Designing a minibinder against an Immunity protein 35 domain-containing protein

The target is an Immunity protein 35 domain-containing protein from an unclassified Microbacterium.

Target sequence: MHMHEHRLDTPALDLAKEVASSLRRYFGDRVTALAISNVIDDRNHVEFSVLFEAYSFFPVIFNYDRGFFGFGIVYGDRAVGVEPLGGHWASFGEFGRVLEQLDEELRLRIPDKYLDAKGWVGRSGH

Starting binder sequence: MDFDELIQKLLDAAPDGSIAIVFKINHAKNKLEGAKYYDSREKQKASIKDAEDLIKEFKKQAKENGLDISKYEELLEMVEKKAKKVKKELGIDD

The predicted pose of the binder on its target:
């Protein structure tokens, strides 16, 4: 199954579970807490969020709306967006590329000696 | 039960509208555990203050949304104990 080949007729909760599984596959033990929320599955309108903890350091929110998505790194009550070029939400076919961009942004924001202490230096989703 | 197991159990049981509120406790724990890895006292203090602010905001938003805080008491005690330990280890007086 290709993550970038998404069917828009997929029920919202099933798609949210696919996203959650892909996050766990990419990050491995670097994902600890995860919850699906804000599910809307209404005639041609699919929305959901996945909130998860990355690197035991940052909450990250994934927001999906009708085939487009964005990641945000959470700072209290607000989030800093991780978006492709142009600063707008990405199409779901770009999920893998944006996920790698998210990982780069996370690692830039986490002290290197923290990553070393956890054994996460040099890790990727592969 | 350790913190990670307890927080996930409580997230699974939380009302959909309260999940982000509950996640603030987990975020506070992370700010405390990460504080020692910053290379300046200023950044270490800021991380601890962020954790304290997150707990205050959790309590405020839980009250505003009718979330029963007593269900989170064990987590809150774990965070409080961790905050005291981290401040002592780093020589920080608040």
């Amino acid at each position: 199954m290709h993550m970038h080949e998404h069917r828009l007729d997929t029920p919202a909760l099933d798609l949210a579970k696919e996203v959650a599984s892909s996050l766990r596959r990419y990050f491995g033990d670097r994902v600890t807490a995860l919850a699906i929320s804000n599910v809307i599955d209404d005639r041609n309108h699919v929305e959901f969020s996945v909130l998860f903890e990355a690197y035991s350091f940052f909450p990250v929110i994934f927001n999906y709306d009708r085939g487009f998505f964005g990641f945000g790194i959470v700072y209290g009550d607000r989030a800093v967006g991780v978006e492709p070029l142009g600063g707008h939400w990405a199409s779901f076919g770009e999920f893998g590329r944006v996920l790698e961009q998210l990982d780069e942004e996370l690692r830039l924001r986490i002290p290197d000696k923290y990553l070393d202490a956890k054994g996460w230096v040099g890790r990727s989703g592969h | 039960m350790d913190f990670d197991e307890l927080i996930q159990k409580l997230l699974d049981a939380a009302p959909d509208g309260s999940i982000a509120i509950v996640f603030k406790i987990n975020h506070a724990k992370n700010k405390l555990e990460g504080a020692k890895y910053y290379d300046s006292r200023e950044k270490q203090k800021a991380s601890i203050k962020d954790a304290e602010d997150l707990i205050k905001e959790f309590k405020k938003q839980a009250k505003e949304n009718g979330l029963d805080i007593s269900k989170y008491e064990e987590l809150l005690e774990m965070v409080e104990k961790k905050a005291k330990k981290v401040k002592k280890e780093l020589g920080i007086d608040d």

Every structure and outcome here is a computational prediction, and none has been tested by experiment.

Is F23M a predicted upgrade on the starting binder, our first working design? Binder Phe23, in helix 2, rests against the target's Ala33, Leu51, Phe52, Glu53 and Pro59.

Result: No, a predicted downgrade. Met23 no longer reaches Glu53 or Pro59, and binder Asn30 loses touch with target Phe57. A flexible chain probably covers this largely nonpolar patch less well than a ring.

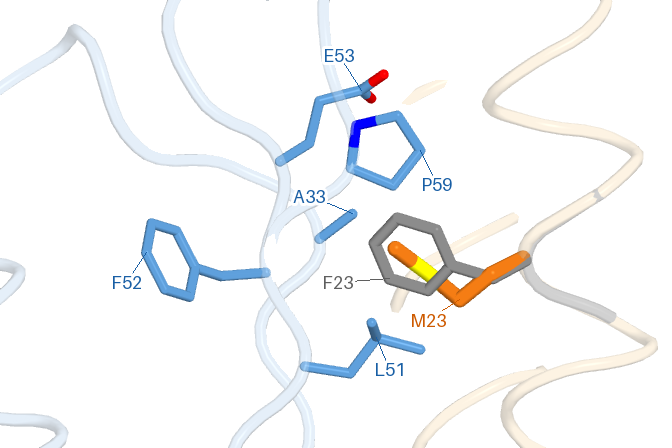
F23M beside target Ala33, Leu51, Phe52, Glu53 and Pro59, with the old side chain gray, the new one orange and target residues blue. Only one of the repeated predictions is pictured each time, with dashes for its possible hydrogen bonds; the description keeps to bonds found in a majority of the models.

Suppose someone swaps in D16T/A20V/F23M/Y37V, all in helix 2. Would predicted binding improve? Besides Phe23, this replaces Asp16, which touches target Ser37 and hydrogen-bonds to the Asn38 backbone; Ala20, which grazes target Leu51; and Tyr37, which lies against target Pro111, Lys113, Tyr114 and Ala117.

Result: No, a large predicted downgrade. The variant finds no reliable placement on the target. F23M is already unfavorable alone, but the other substitutions' shares cannot be separated.

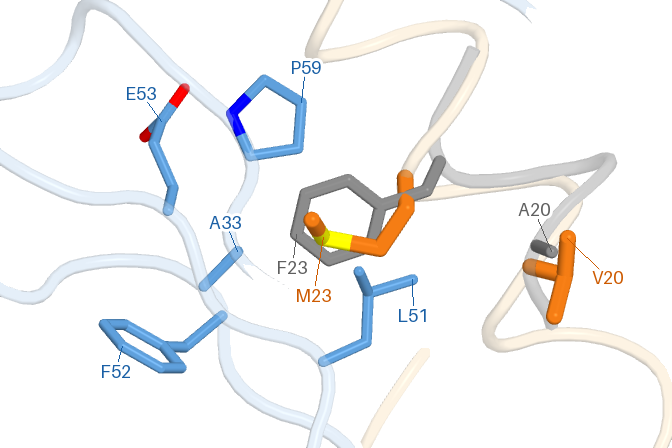
F23M and A20V near target Ala33, Leu51, Phe52, Glu53 and Pro59, with the variant laid onto the earlier pose.

With L11W, would you expect a stronger or weaker binder? Binder Leu11, in helix 1, only brushes target Ala33.

Result: Much weaker, by prediction, with no dependable binding arrangement. A light contact need not mean spare room, and tryptophan may be too bulky beside this target loop.

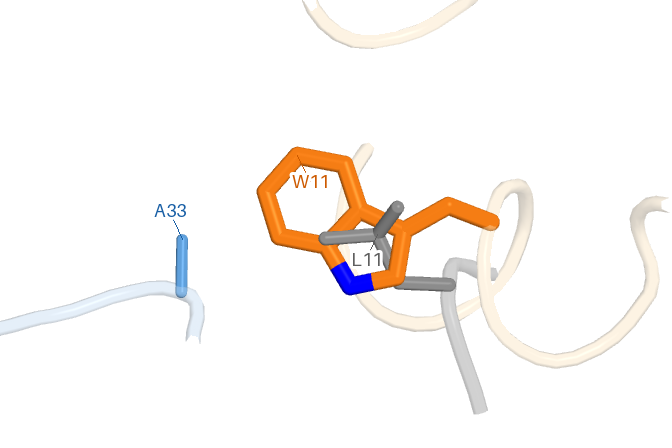
L11W beside target Ala33.

The budget covers only variants predicted to improve binding. Does I19V/F23H/G34Q qualify? In helix 2, Ile19 sits against target Ala35 and Ser37, Phe23 covers the patch around target Leu51, and Gly34 has slight contact with target Phe57.

Result: It qualifies; predicted binding goes up, and this becomes the working design. His23 keeps a ring against Ala33 and Leu51 and hydrogen-bonds to the Ala33 backbone. Gln34 lies against Phe57 and bonds to its backbone, while Val19 retains only Ser37. Elsewhere, binder Leu11 settles onto Ala33, but binder Asn30 and Tyr38 let go of target Phe57 and Pro111, respectively. The new backbone bonds plausibly outweigh the losses, though no substitution can be credited alone.

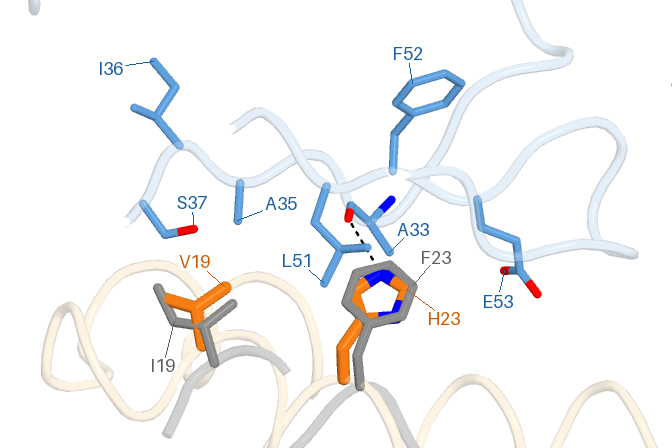
F23H and I19V with target Ala33, Ala35, Ile36, Ser37, Leu51, Phe52 and Glu53.

Does Q34F favor or disfavor predicted binding? Binder Gln34 touches target Phe57 and hydrogen-bonds to its backbone.

Result: It strongly disfavors it in the model. Phe34 contacts target Ser56, Phe57 and Tyr114, and binder Leu11 reaches target Ala35, but the hydrogen bond is gone. Wider nonpolar contact apparently cannot replace glutamine's amide.

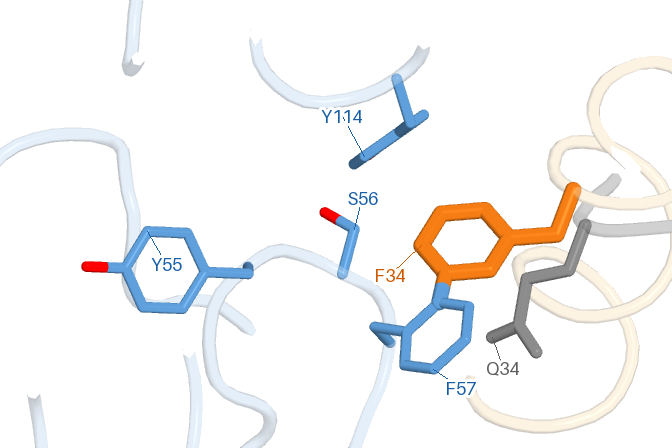
Q34F among target Tyr55, Ser56, Phe57 and Tyr114.

Is L11Y a predicted upgrade? Binder Leu11 now sits against target Ala33.

Result: No, a large predicted downgrade, and the model cannot place the binder with confidence. Together with L11W, this suggests that big aromatic rings do not fit here.

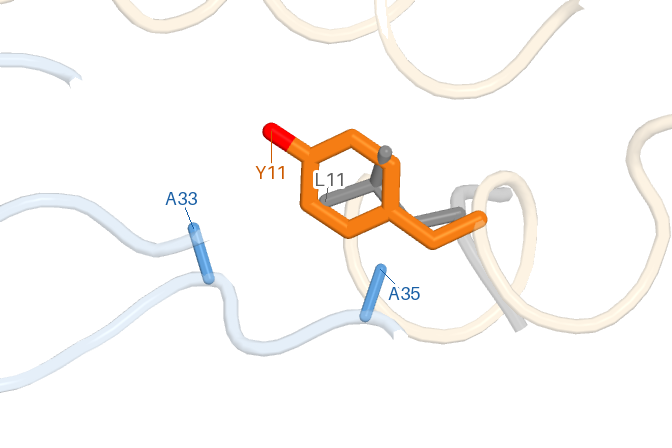
L11Y beside target Ala33 and Ala35.

Suppose H23Y goes in. Would that help predicted binding? Binder His23 contacts target Ala33 and Leu51 and hydrogen-bonds to the Ala33 backbone.

Result: No, a predicted downgrade. Tyr23 keeps those interactions, adds bonds to the backbone of target Phe52 and Glu53, and leans on Phe52 and Pro59. These richer contacts do not explain the decline.

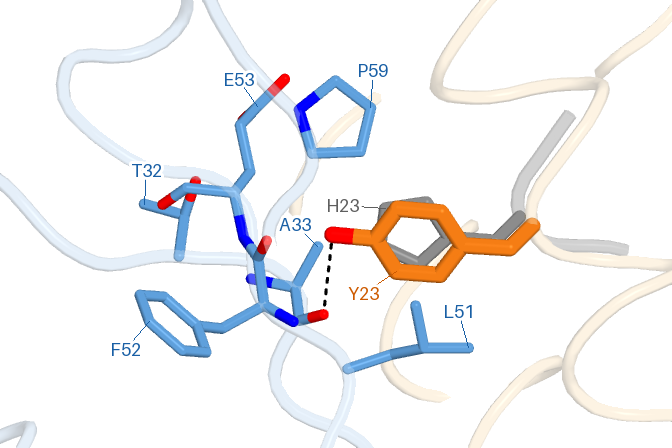
H23Y with target Thr32, Ala33, Leu51, Phe52, Glu53 and Pro59.

Would you expect Y37Q to give a stronger or weaker binder? Binder Tyr37 lies against target Lys113, Tyr114 and Ala117, with a backbone hydrogen bond to Lys113.

Result: Far weaker in the prediction, with no trustworthy pose. Glutamine probably cannot supply the broad, flat surface that tyrosine presents to this helical part of the target.

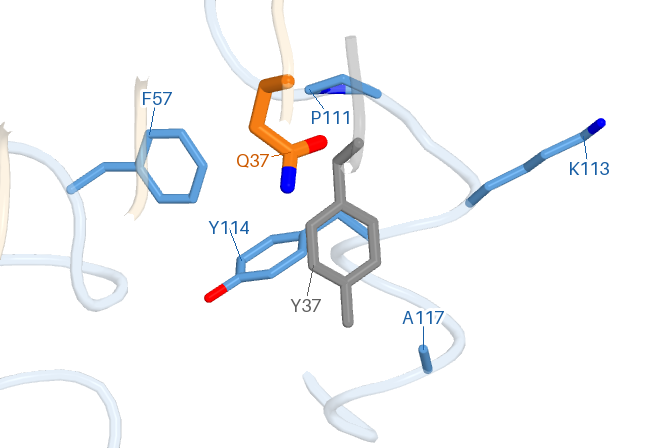
Y37Q near target Phe57, Pro111, Lys113, Tyr114 and Ala117.

Does L11I/H23M/N26R/Q34W earn a place in a budget reserved for predicted gains? Leu11 touches target Ala33, while His23, Asn26 and Gln34 hydrogen-bond to the target's Ala33 backbone, Glu53 and Phe57 backbone, respectively.

Result: It doesn't; predicted binding falls steeply, and no convincing complex emerges. Methionine at 23 and an aromatic at 34 echo earlier setbacks, but any of these substitutions could contribute.

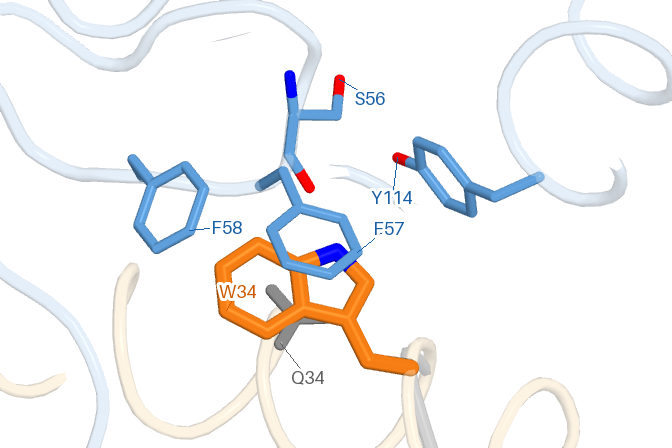
Q34W near target Ser56, Phe57, Phe58 and Tyr114, with the variant laid onto the earlier pose.

Does H27F/N30L/Y38S favor or disfavor predicted binding? In helix 2, His27 touches target Pro59, and Asn30 hydrogen-bonds to target Glu53 while contacting Ser56. Tyr38, in the following loop, skims target Phe57 and Lys113.

Result: It heavily disfavors it in the model, and the binder shifts. Phe27 meets target Pro59 and Val74, Leu30 spreads over Glu53, Ser56, Phe57 and Pro59, and Ser38 has no lasting contact. Binder Lys29 gains a salt bridge to Glu53, but binder Asp4 approaches that same negative charge, and Tyr37 leaves target Ala117. Putting a nonpolar side chain where Glu53 had a hydrogen-bond partner may be part of the cost.

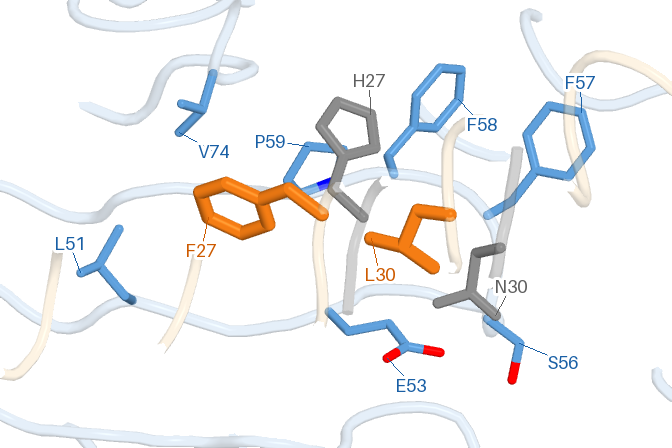
N30L and H27F with target Leu51, Glu53, Ser56, Phe57, Phe58, Pro59 and Val74.

Is Y38Q alone a predicted upgrade? Binder Tyr38 makes only glancing contact with target Phe57 and Lys113.

Result: No, a predicted downgrade. Gln38 holds no steady contact, although binder Leu11 gains target Ala35. Such small contact changes leave the cause unclear.

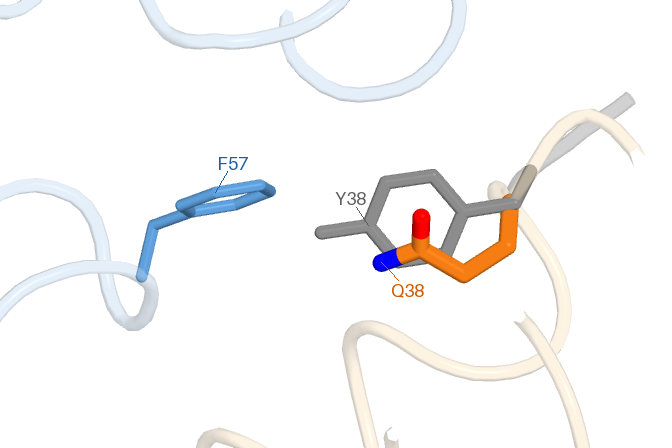
Y38Q near target Phe57.

Suppose someone tries D16N/N30G/Y37W/D50S. Would predicted binding rise? Asp16 engages target Ser37 and Asn38, Asn30 engages Glu53 and Ser56, and Tyr37 covers Lys113, Tyr114 and Ala117. Asp50, in helix 3, brushes target Gly76 and Asp77.

Result: No, a large predicted downgrade. Asn16 keeps the Asn38 backbone bond but loses Ser37, Gly30 hardly reaches Glu53, and Ser50 makes no stable contact. Trp37 covers the same residues without the Lys113 hydrogen bond. Glycine, which both removes a polar partner and tends to loosen helices, is one suspect among several.

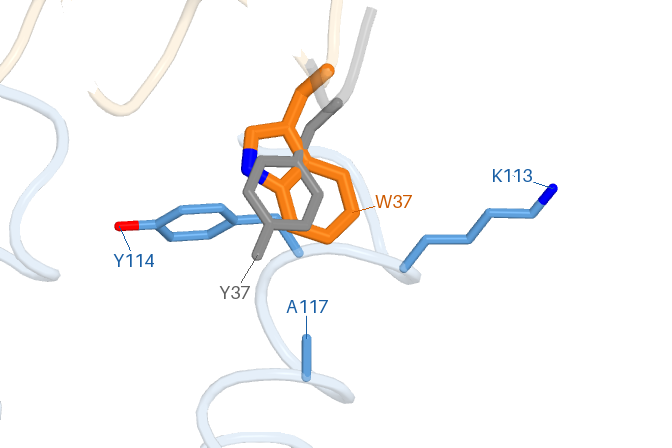
Y37W against target Lys113, Tyr114 and Ala117.

With N26A, would you expect a stronger or weaker binder? Binder Asn26, in helix 2, hydrogen-bonds to target Glu53.

Result: Stronger, by prediction, and it becomes the working design. Ala26 only grazes target Ala33 and Glu53, and binder Asn30 packs less against Glu53. However, binder His23 now reaches Phe52 and Glu53, and Leu11 reaches Ala35. Small, helix-friendly alanine may let its neighbors seat more closely, repaying the lost bond.

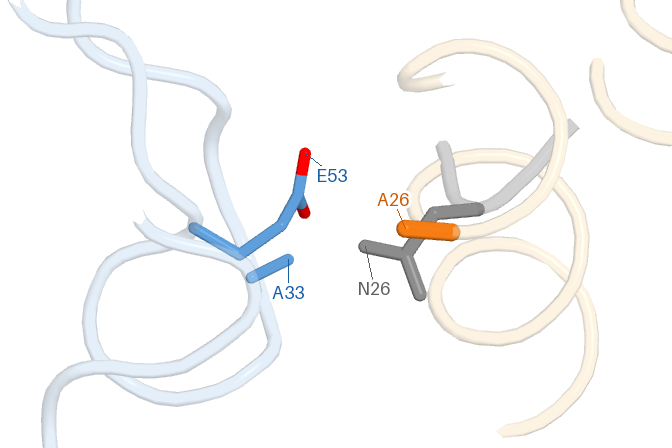
N26A beside target Ala33 and Glu53.

Only predicted gains are funded. Does L11E/D12M/N30G/E33A qualify? In helix 1, Leu11 rests on target Ala33 and Ala35, and Asp12 brushes target Leu34. In helix 2, Asn30 bonds to target Glu53, and Glu33 forms a salt bridge with target Lys118.

Result: It doesn't; predicted binding drops sharply, and the binder adopts a different pose. Glu11 skims target Tyr75, Gly30 skims Pro59, Val74 and Gly76, and binder Ala33 skims Gly76. Met12 finds no steady partner. Losing nonpolar packing and polar links together probably undoes the original arrangement.

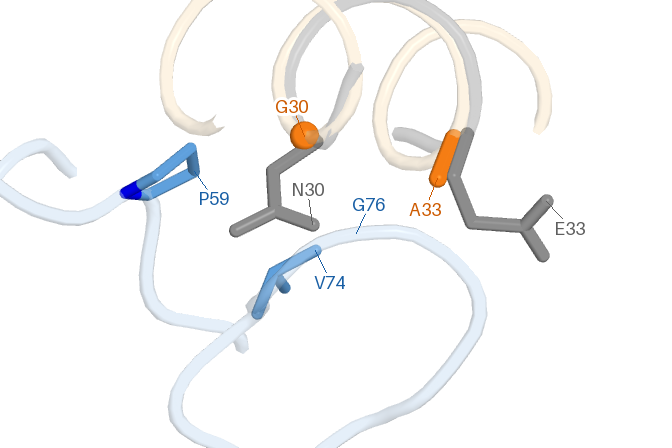
N30G and E33A near target Pro59, Val74 and Gly76, with the old binder laid onto the new pose.

Does E80D favor or disfavor predicted binding? Binder Glu80, in helix 4, has no persistent contact with the target.

Result: Neither, it seems; the prediction is about the same. Asp80 keeps the charge and also stays off the interface, so little change is unsurprising. The working design keeps Glu80.

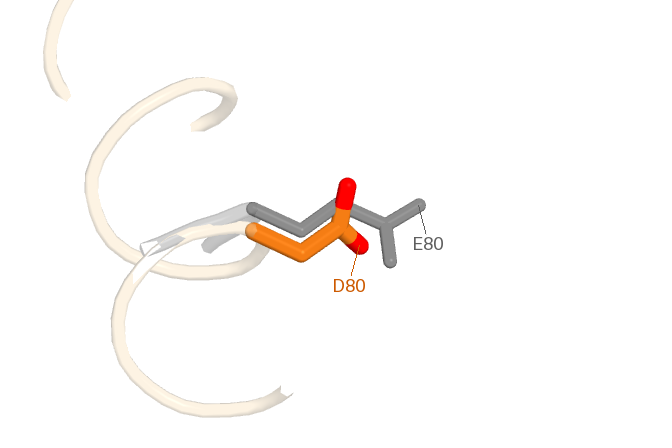
E80D, with no target residue close enough to be drawn.

Is Q8D/H23M/H27Q a predicted upgrade? Gln8, in helix 1, hydrogen-bonds to the backbone of target Leu34, and His23 to that of target Ala33. His27 now bonds to target Glu53 and touches Pro59.

Result: No, a large predicted downgrade. Asp8 merely brushes Ala33 and Leu34, Met23 preserves the packing of His23, and Gln27 retains only Pro59. Each position loses its hydrogen bonding, which probably matters collectively. Aspartate is shorter than glutamine and normally cannot donate a hydrogen bond to a backbone carbonyl.

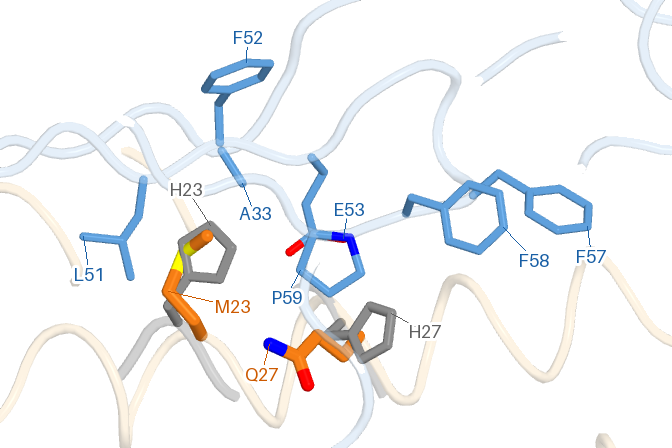
H23M and H27Q with target Ala33, Leu51, Phe52, Glu53, Phe57, Phe58 and Pro59.

Suppose someone swaps in D2S/I7M/Y38L/L67I. Would predicted binding improve? Loop residues Asp2 and Leu67, and Ile7 in helix 1, have no steady target contact, while Tyr38 grazes target Phe57.

Result: Yes, a predicted upgrade, and all these substitutions are kept. Met7 brushes target Ala33, while Ser2, Leu38 and Ile67 make no lasting contact. Binder Gln8 gains a hydrogen bond to the target's Ala33 backbone, and Asp16 to its Val39 backbone. The benefit may be indirect, through better seating of the helices, and cannot be assigned to one substitution.

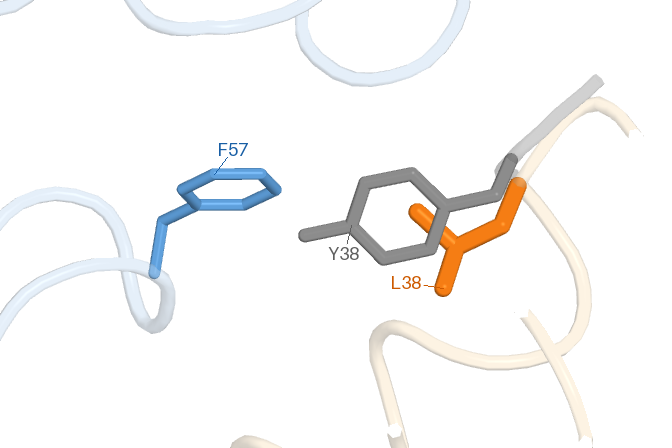
Y38L near target Phe57.

This last working design is the best overall. It carries D2S/I7M/I19V/F23H/N26A/G34Q/Y38L/L67I and has a confidently modelled interface, with predicted binding far better than at the start.

Final binder sequence: MSFDELMQKLLDAAPDGSVAIVHKIAHAKNKLEQAKYLDSREKQKASIKDAEDLIKEFKKQAKENGIDISKYEELLEMVEKKAKKVKKELGIDD

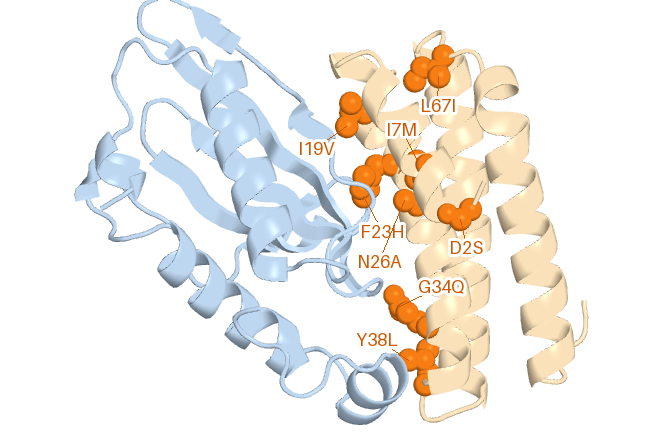
The whole final complex, with the target pale blue, the binder pale orange and side chains that differ from the start as orange spheres.

For this target, the predictions favor a binder whose first two helices pair snug packing with hydrogen bonds to exposed backbone. Binder Gln8 and His23 bond to the target's Ala33–Leu34 loop, Asp16 to Asn38 and Val39, and Gln34 to Phe57. Position 23 seems best served by a compact polar ring, and position 34 by an amide. Binder His27 and Asn30 give target Glu53 polar partners, and Lys24 pairs with target Asp77, though these roles are not tested singly.

For packing, the predictions favor leucine at binder position 11 against target Ala33 and Ala35, a modest aliphatic side chain at 19 against Ser37, and tyrosine at 37 against Tyr114 and Ala117. Small alanine is preferred to asparagine at 26. Position 38 need not touch the target, since leucine appears there in the best design, although glutamine fares worse than tyrosine.

The predictions argue against large aromatics at binder positions 11 and 34, methionine or tyrosine at 23, and glutamine at 37. They also discourage glycine or leucine at 30, though only within combined substitutions. Extra contacts, or even extra hydrogen bonds, do not by themselves promise better predicted binding.